Antibody mutations against a HIT family protein

The starting design is an antibody Fv that meets its target, a HIT family protein from Paenibacillaceae, through loops of both chains. Nothing here is measured: a model predicts every structure and every effect on binding.

Target: MNPNNCFYCTEEYKDYMKEVAILAHSRVYLNNEQEYPGRCYVVLDIHKTELFQLDDEKLAGYMKDVAKVAQAIQHVFSPDKINYAVYGDIDSHIHFHLVPKTRAGKMWGWPFELTGEEGKKKFLTEEQYQSIIDKLKAHL

Starting design: VH: QVQLVQSGAELKKPGSSVKVSCKASGYTFTVFSMNWVKQAPGQGLEWIGRIRPSDGSAHYNQDFKDKATLTVDKSTNTAYMELSSLRSEDTAVYYCARNLYRSGLDWGQGTLVTVSS VL: DIQMTQSPSTLSASVGDRVTITCKASENVNAGFSWYQQKPGKAPKLLIYGIFKLKTGVPSRFSGSGSGTDFTLTISSLQPDDFATYYCGQSFSLPRTFGQGTKVEVK

Modelled complex:
Amino acid sequence: MNPNNCFYCTEEYKDYMKEVAILAHSRVYLNNEQEYPGRCYVVLDIHKTELFQLDDEKLAGYMKDVAKVAQAIQHVFSPDKINYAVYGDIDSHIHFHLVPKTRAGKMWGWPFELTGEEGKKKFLTEEQYQSIIDKLKAHL
Amino acid sequence: QVQLVQSGAELKKPGSSVKVSCKASGYTFTVFSMNWVKQAPGQGLEWIGRIRPSDGSAHYNQDFKDKATLTVDKSTNTAYMELSSLRSEDTAVYYCARNLYRSGLDWGQGTLVTVSS
Amino acid sequence: DIQMTQSPSTLSASVGDRVTITCKASENVNAGFSWYQQKPGKAPKLLIYGIFKLKTGVPSRFSGSGSGTDFTLTISSLQPDDFATYYCGQSFSLPRTFGQGTKVEVK
Repeated sequence: MNPNNCFYCTEEYKDYMKEVAILAHSRVYLNNEQEYPGRCYVVLDIHKTELFQLDDEKLAGYMKDVAKVAQAIQHVFSPDKINYAVYGDIDSHIHFHLVPKTRAGKMWGWPFELTGEEGKKKFLTEEQYQSIIDKLKAHL
Repeated sequence: QVQLVQSGAELKKPGSSVKVSCKASGYTFTVFSMNWVKQAPGQGLEWIGRIRPSDGSAHYNQDFKDKATLTVDKSTNTAYMELSSLRSEDTAVYYCARNLYRSGLDWGQGTLVTVSS
Repeated sequence: DIQMTQSPSTLSASVGDRVTITCKASENVNAGFSWYQQKPGKAPKLLIYGIFKLKTGVPSRFSGSGSGTDFTLTISSLQPDDFATYYCGQSFSLPRTFGQGTKVEVK
């Protein structure tokens, strides 16, 4: 394990997401790219790379944090469903993607997908990001 | 469409300073860090540092921390690099380059800074 | 600092040739790896990011491969527009570092 090279243990994540809150076992981030409005990461507060490395207390507490964030997203964005995914191939530090989706929106019925095309990415103003962050925090 | 337009060539005397500008358009300026890269004549590429426009925080290559100062002006979507105490070895083309994806850079056209007595 | 070493430094080739350029990192750079093309008097141009992903508009004759510390840029059939200097770069760890370049020139 090398925290010095970890995207989440260093400050490199700040180019791609904004801090929302610190929870009991996690840090919550709002993704800069908002093709799925309200998409967040719930990042484990310690550098572990597989869920089976967590003892029962840490694992249960982390999953409760994930659920709290999902509920906050539900309150603020009213999605039709939230998708939950863990992808550790590139950034192995345990993190959940929480991806709000609507029936008429992108990839309904399929795994979520972020486009590589610059013109299709959705970025907000700083005021819009801060408004979303404040609303999410109010429910955490 | 993304554009990074840099200020024009500079001819400077040793001991002076220079401030190179990089005006961004076609993307959300505050979402992507801006990097600066030096290319001395006939040489490769050397990373100077990067600045995060959202909060103004900068990270410098140790070799440049006493040479370069990075700033941004969010109201004009412009990044700046100031080089101080110029010497002949500072003669180079200087590029601004924004982060693109997690591993790539999208480059401005370059600014030639020439330092001669 | 992660050192990036390209091979070869200079490569003579003809139009239609398959060209292979390698880059070795002194440490694992994961997927924080890119290839750039630079022509004289021009800025570098991103070709490939994330080891193998082509930037929009880059011809499909360019491909990237490798993992961890060993990376390869391949041009399947060299075209006149491809005579240039190629740089690898890593973004996994600060400072960002680049290979010394590979000049692809007319045989």

Numbering runs sequentially along each chain, without an antibody scheme. Heavy-chain S33, R52 and N99 surround target D15, while R98 and R102 form salt bridges with target E118 and D91. Heavy-chain V31 and F32 rest against target F123. The light chain reaches target N5, E12 and I90.

1. Problem: What does heavy-chain T28->I do in CDR-H1? Solution: Computed binding goes up, and this candidate becomes the current lead. Threonine only grazes target F123 and L124, whereas isoleucine packs against both. The larger nonpolar side chain probably suits this hydrophobic patch, although heavy-chain T30 loses its hydrogen bond to target E126.

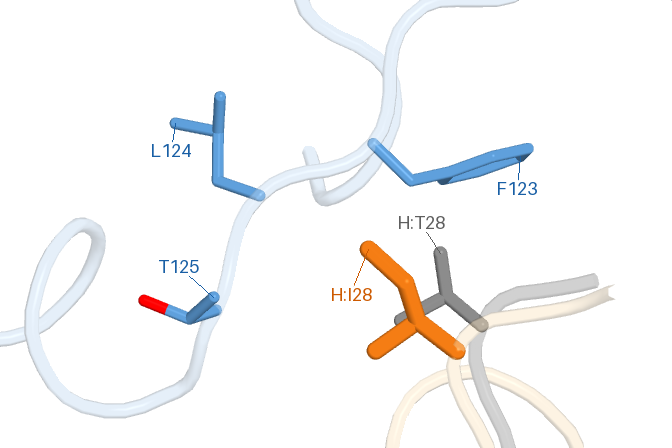
Heavy-chain T28->I beside target F123, L124 and T125, with the old side chain gray, the new one orange and target residues blue. Only one of the repeated predictions is pictured each time, with dashes for its possible hydrogen bonds; the text goes by what most predictions agree on, which may be fewer bonds.

2. Problem: How do heavy-chain T30->Q and L100->S fare together? Solution: Computed binding falls sharply, and both are discarded. In the current lead, T30 rests on target E126, and L100 in CDR-H3 brushes target E118. The candidate cannot be placed reliably, so its contacts are unknown.

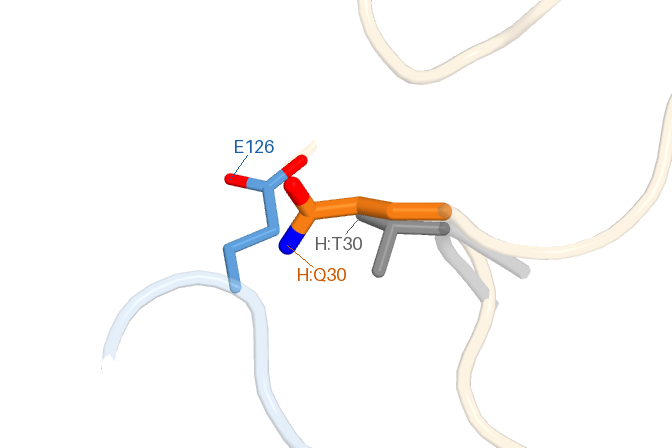
Heavy-chain T30->Q near target E126, overlaid on the earlier design's pose.

3. Problem: What follows from heavy-chain Y101->E with light-chain S93->G? Solution: Computed binding holds about level, so the current lead stays. Tyrosine lies against target E118 and K121. Glutamate gives up E118 but forms a salt bridge with K121, and its backbone hydrogen-bonds to target Y16. Glycine loses serine's faint contact with target N5. Gains and losses may cancel.

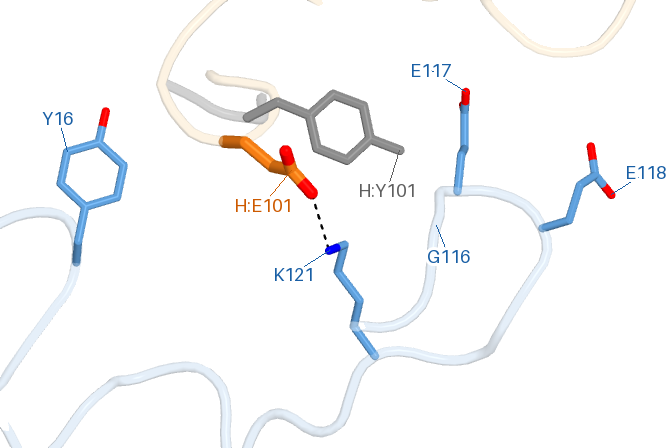
Heavy-chain Y101->E among target Y16, E118 and K121.

4. Problem: What happens with heavy-chain R50->N and R52->K in CDR-H2? Solution: The candidate is expected to be a much weaker binder and is dropped. R50 sits lightly against target D15. R52 forms a salt bridge with D15, packs on target K14 and hydrogen-bonds to the target's E11 backbone. No dependable pose emerges. Lysine keeps the charge but may not reproduce arginine's bonding geometry, though R50->N could also be responsible.

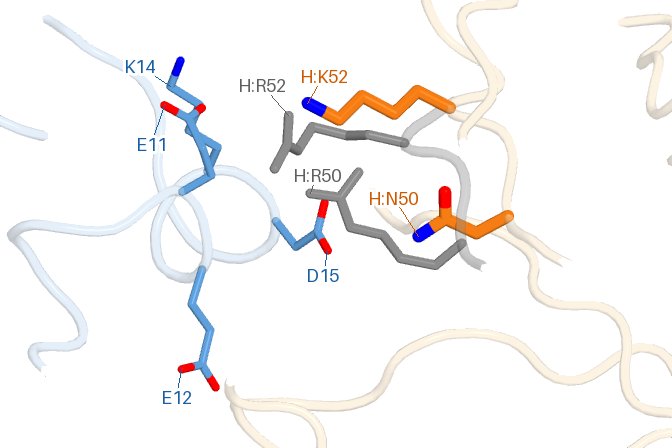
Heavy-chain R52->K and R50->N near target E11, E12, K14 and D15.

5. Problem: And heavy-chain R52->S with R102->P? Solution: Computed binding goes far down, leaving the current lead in place. Both arginines pair with target aspartates, D15 and D91 respectively, and R102 also lies against target F7 and Y16. The new pose is uncertain, but neither replacement can form a salt bridge, and proline may distort CDR-H3.

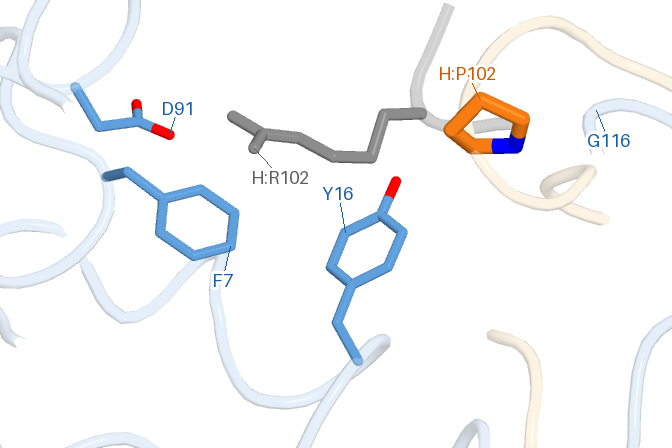
Heavy-chain R102->P near target F7, Y16 and D91.

6. Problem: What does heavy-chain L100->F do alone? Solution: The candidate is expected to bind about as well as the current lead and is not kept. The ring packs against target E118, which leucine only skims, and heavy-chain V31 gains contact with target Y129. The extra packing brings no clear benefit.

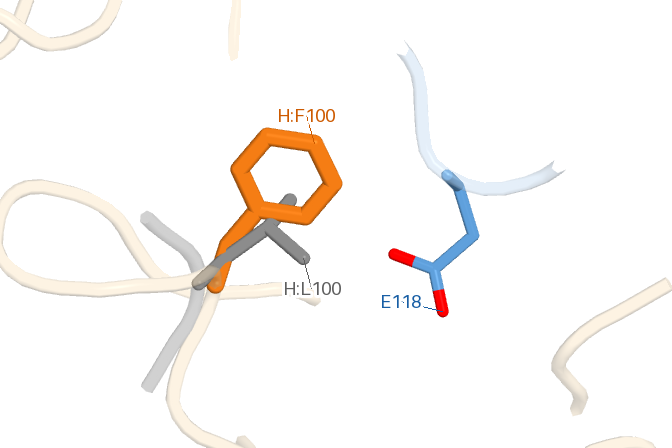
Heavy-chain L100->F beside target E118.

7. Problem: What if heavy-chain L100->F and Y101->E are combined? Solution: This candidate is expected to be a stronger binder, and both mutations carry forward. E101 again trades tyrosine's packing for a salt bridge with target K121, while F100 only brushes target E117 and E118. Heavy-chain F32 now packs on E118, and light-chain T56 hydrogen-bonds to E117. Neither mutation helped in its earlier candidate, so they may cooperate.

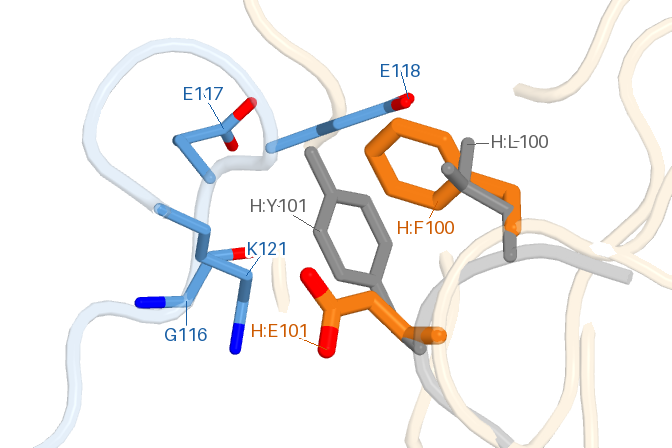
Heavy-chain L100->F and Y101->E near target E117, E118 and K121.

8. Problem: How do heavy-chain V31->M and light-chain A31->I perform? Solution: Computed binding rises, giving a new current lead. Methionine keeps valine's contacts with target N32 and F123 and extends to Y129. Isoleucine offers target I90 more nonpolar surface than alanine. Heavy-chain S33 and light-chain S93 gain hydrogen bonds to target D15 and N5, while heavy-chain I28, T30 and F32 lose some packing. The two mutations' shares cannot be separated.

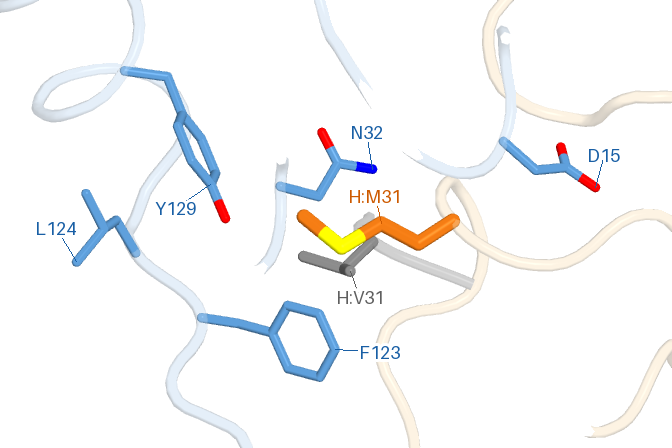
Heavy-chain V31->M near target N32, F123 and Y129.

9. Problem: What is the effect of light-chain S93->G by itself in CDR-L3? Solution: Computed binding is essentially unchanged, and serine stays. Its hydrogen bond to target N5 gives way to a glancing contact, suggesting that this bond contributes little.

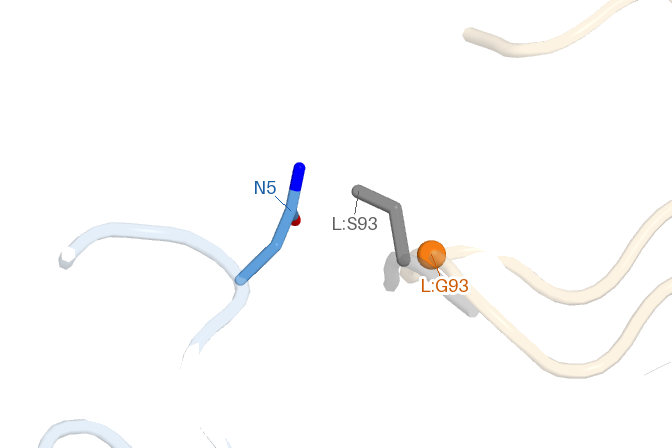
Light-chain S93->G beside target N5.

10. Problem: What comes of heavy-chain S33->E with light-chain I31->T? Solution: A much weaker binder is expected, so neither is adopted. S33 hydrogen-bonds to target D15 through both side chain and backbone, and I31 packs on target I90. The candidate has no trustworthy pose. Glutamate plausibly repels D15, and threonine offers I90 less hydrophobic surface.

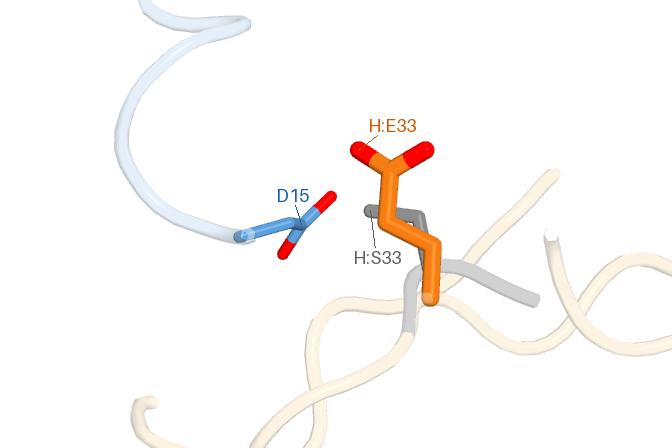
Heavy-chain S33->E beside target D15.

11. Problem: How does heavy-chain S54->T in CDR-H2 compare? Solution: Computed binding drops steeply, and the mutation is set aside. Neither residue touches the target consistently. Heavy-chain T30, F32 and R52 even gain interactions with target E126, F123 and D15, so the contacts do not explain the loss.

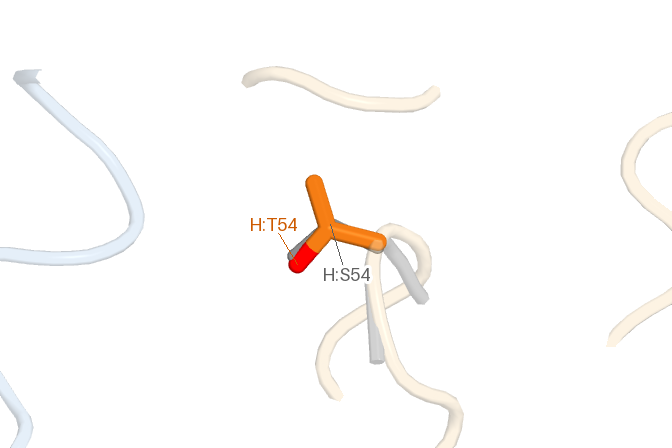
Heavy-chain S54->T, with no target residue close enough to draw.

12. Problem: What about heavy-chain D55->A with F100->L? Solution: The current lead remains, as computed binding goes down heavily. Alanine loses aspartate's slight contact with target K14, while leucine, like phenylalanine, just grazes target E118. The hydrogen bonds gained in candidate 8 disappear, though other contacts form. Losing a negative charge near K14 may matter, but neither mutation is isolated.

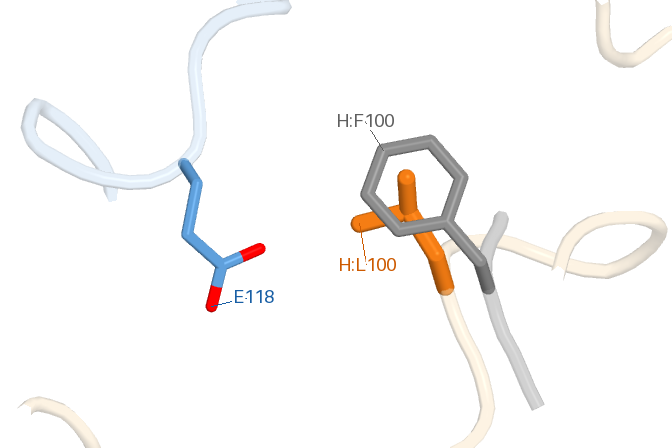
Heavy-chain F100->L beside target E118.

13. Problem: What do heavy-chain R102->A and light-chain F92->S do? Solution: The candidate is expected to be a far weaker binder and is rejected. Its placement is unreliable. Alanine is too short to match arginine's contacts with target F7, Y16 and D91, and serine lacks the ring that rests on target N5. Either loss could contribute.

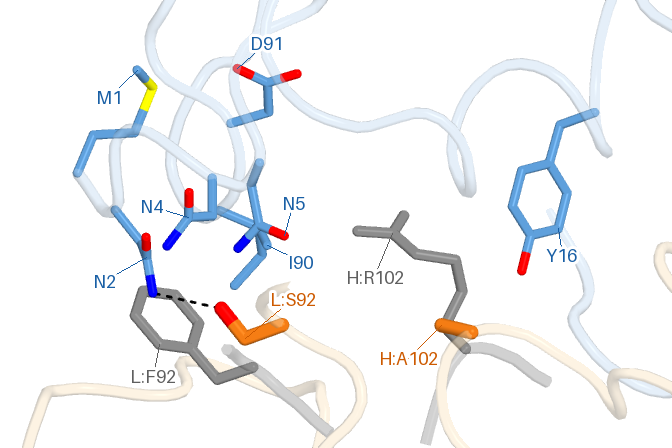
Heavy-chain R102->A and light-chain F92->S near target N5, Y16 and D91.

14. Problem: How do heavy-chain F32->Y and S33->G fare in CDR-H1? Solution: Computed binding falls a long way, and the current lead stands. Where phenylalanine only brushes target D15, tyrosine packs on target E118 and F123 and hydrogen-bonds to E118. Glycine, however, loses both of serine's hydrogen bonds to D15, which may outweigh those gains.

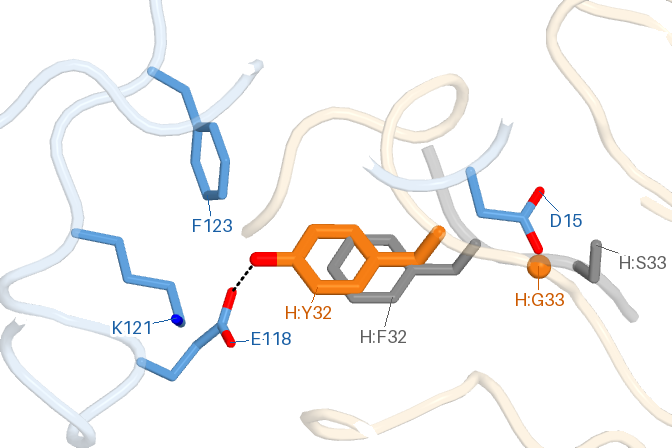
Heavy-chain F32->Y and S33->G near target D15, E118 and F123.

15. Problem: What results from heavy-chain M31->V with L105->Y? Solution: Computed binding goes up, and both mutations are kept. Valine holds target N32 and F123 but lets go of Y129. Heavy-chain I28, T30 and F32 regain packing on target L124, E126 and F123, while candidate 8's added hydrogen bonds vanish. Neither residue at CDR-H3 position 105 contacts the target steadily, so any effect there is probably indirect.

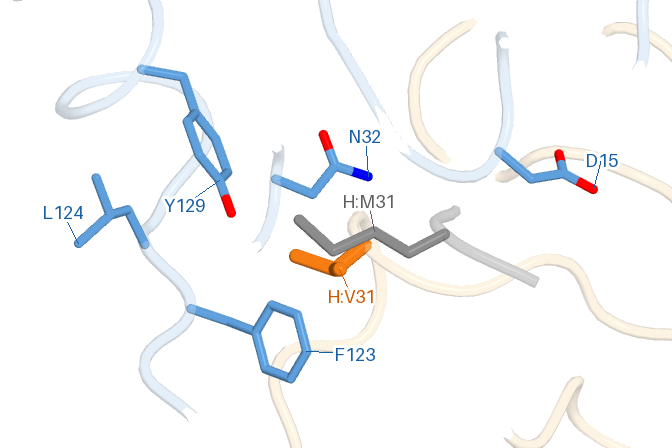
Heavy-chain M31->V near target N32, F123 and Y129.

Candidate 15 is the best overall and is expected to be a much stronger binder than the starting design, with a confidently modelled interface. It carries heavy-chain T28->I, L100->F, Y101->E and L105->Y, plus light-chain A31->I.

Final design: VH: QVQLVQSGAELKKPGSSVKVSCKASGYIFTVFSMNWVKQAPGQGLEWIGRIRPSDGSAHYNQDFKDKATLTVDKSTNTAYMELSSLRSEDTAVYYCARNFERSGYDWGQGTLVTVSS VL: DIQMTQSPSTLSASVGDRVTITCKASENVNIGFSWYQQKPGKAPKLLIYGIFKLKTGVPSRFSGSGSGTDFTLTISSLQPDDFATYYCGQSFSLPRTFGQGTKVEVK

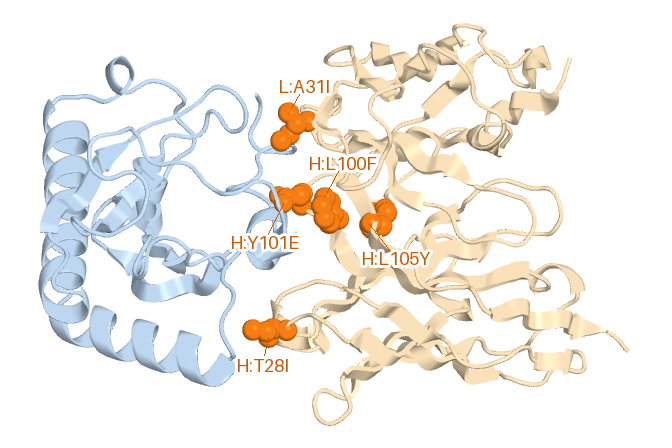
The final complex, with the target pale blue, the binder pale orange and side chains that differ from the start as orange spheres.

Against this target, the predictions favor nonpolar side chains at heavy-chain 28, 31 and 32 over target F123 and L124, and at light-chain 31 against target I90. They favor keeping heavy-chain R52, S33 and N99 around target D15, and R98 and R102 opposite target E118 and D91. Glutamate at heavy-chain 101 suits target K121 when accompanied by heavy-chain F100.

The predictions disfavor replacing heavy-chain R52, R102 or S33, although those mutations always come with a second one. They also argue against heavy-chain S54->T, despite its lack of steady target contact. Added contacts alone do not ensure higher computed binding.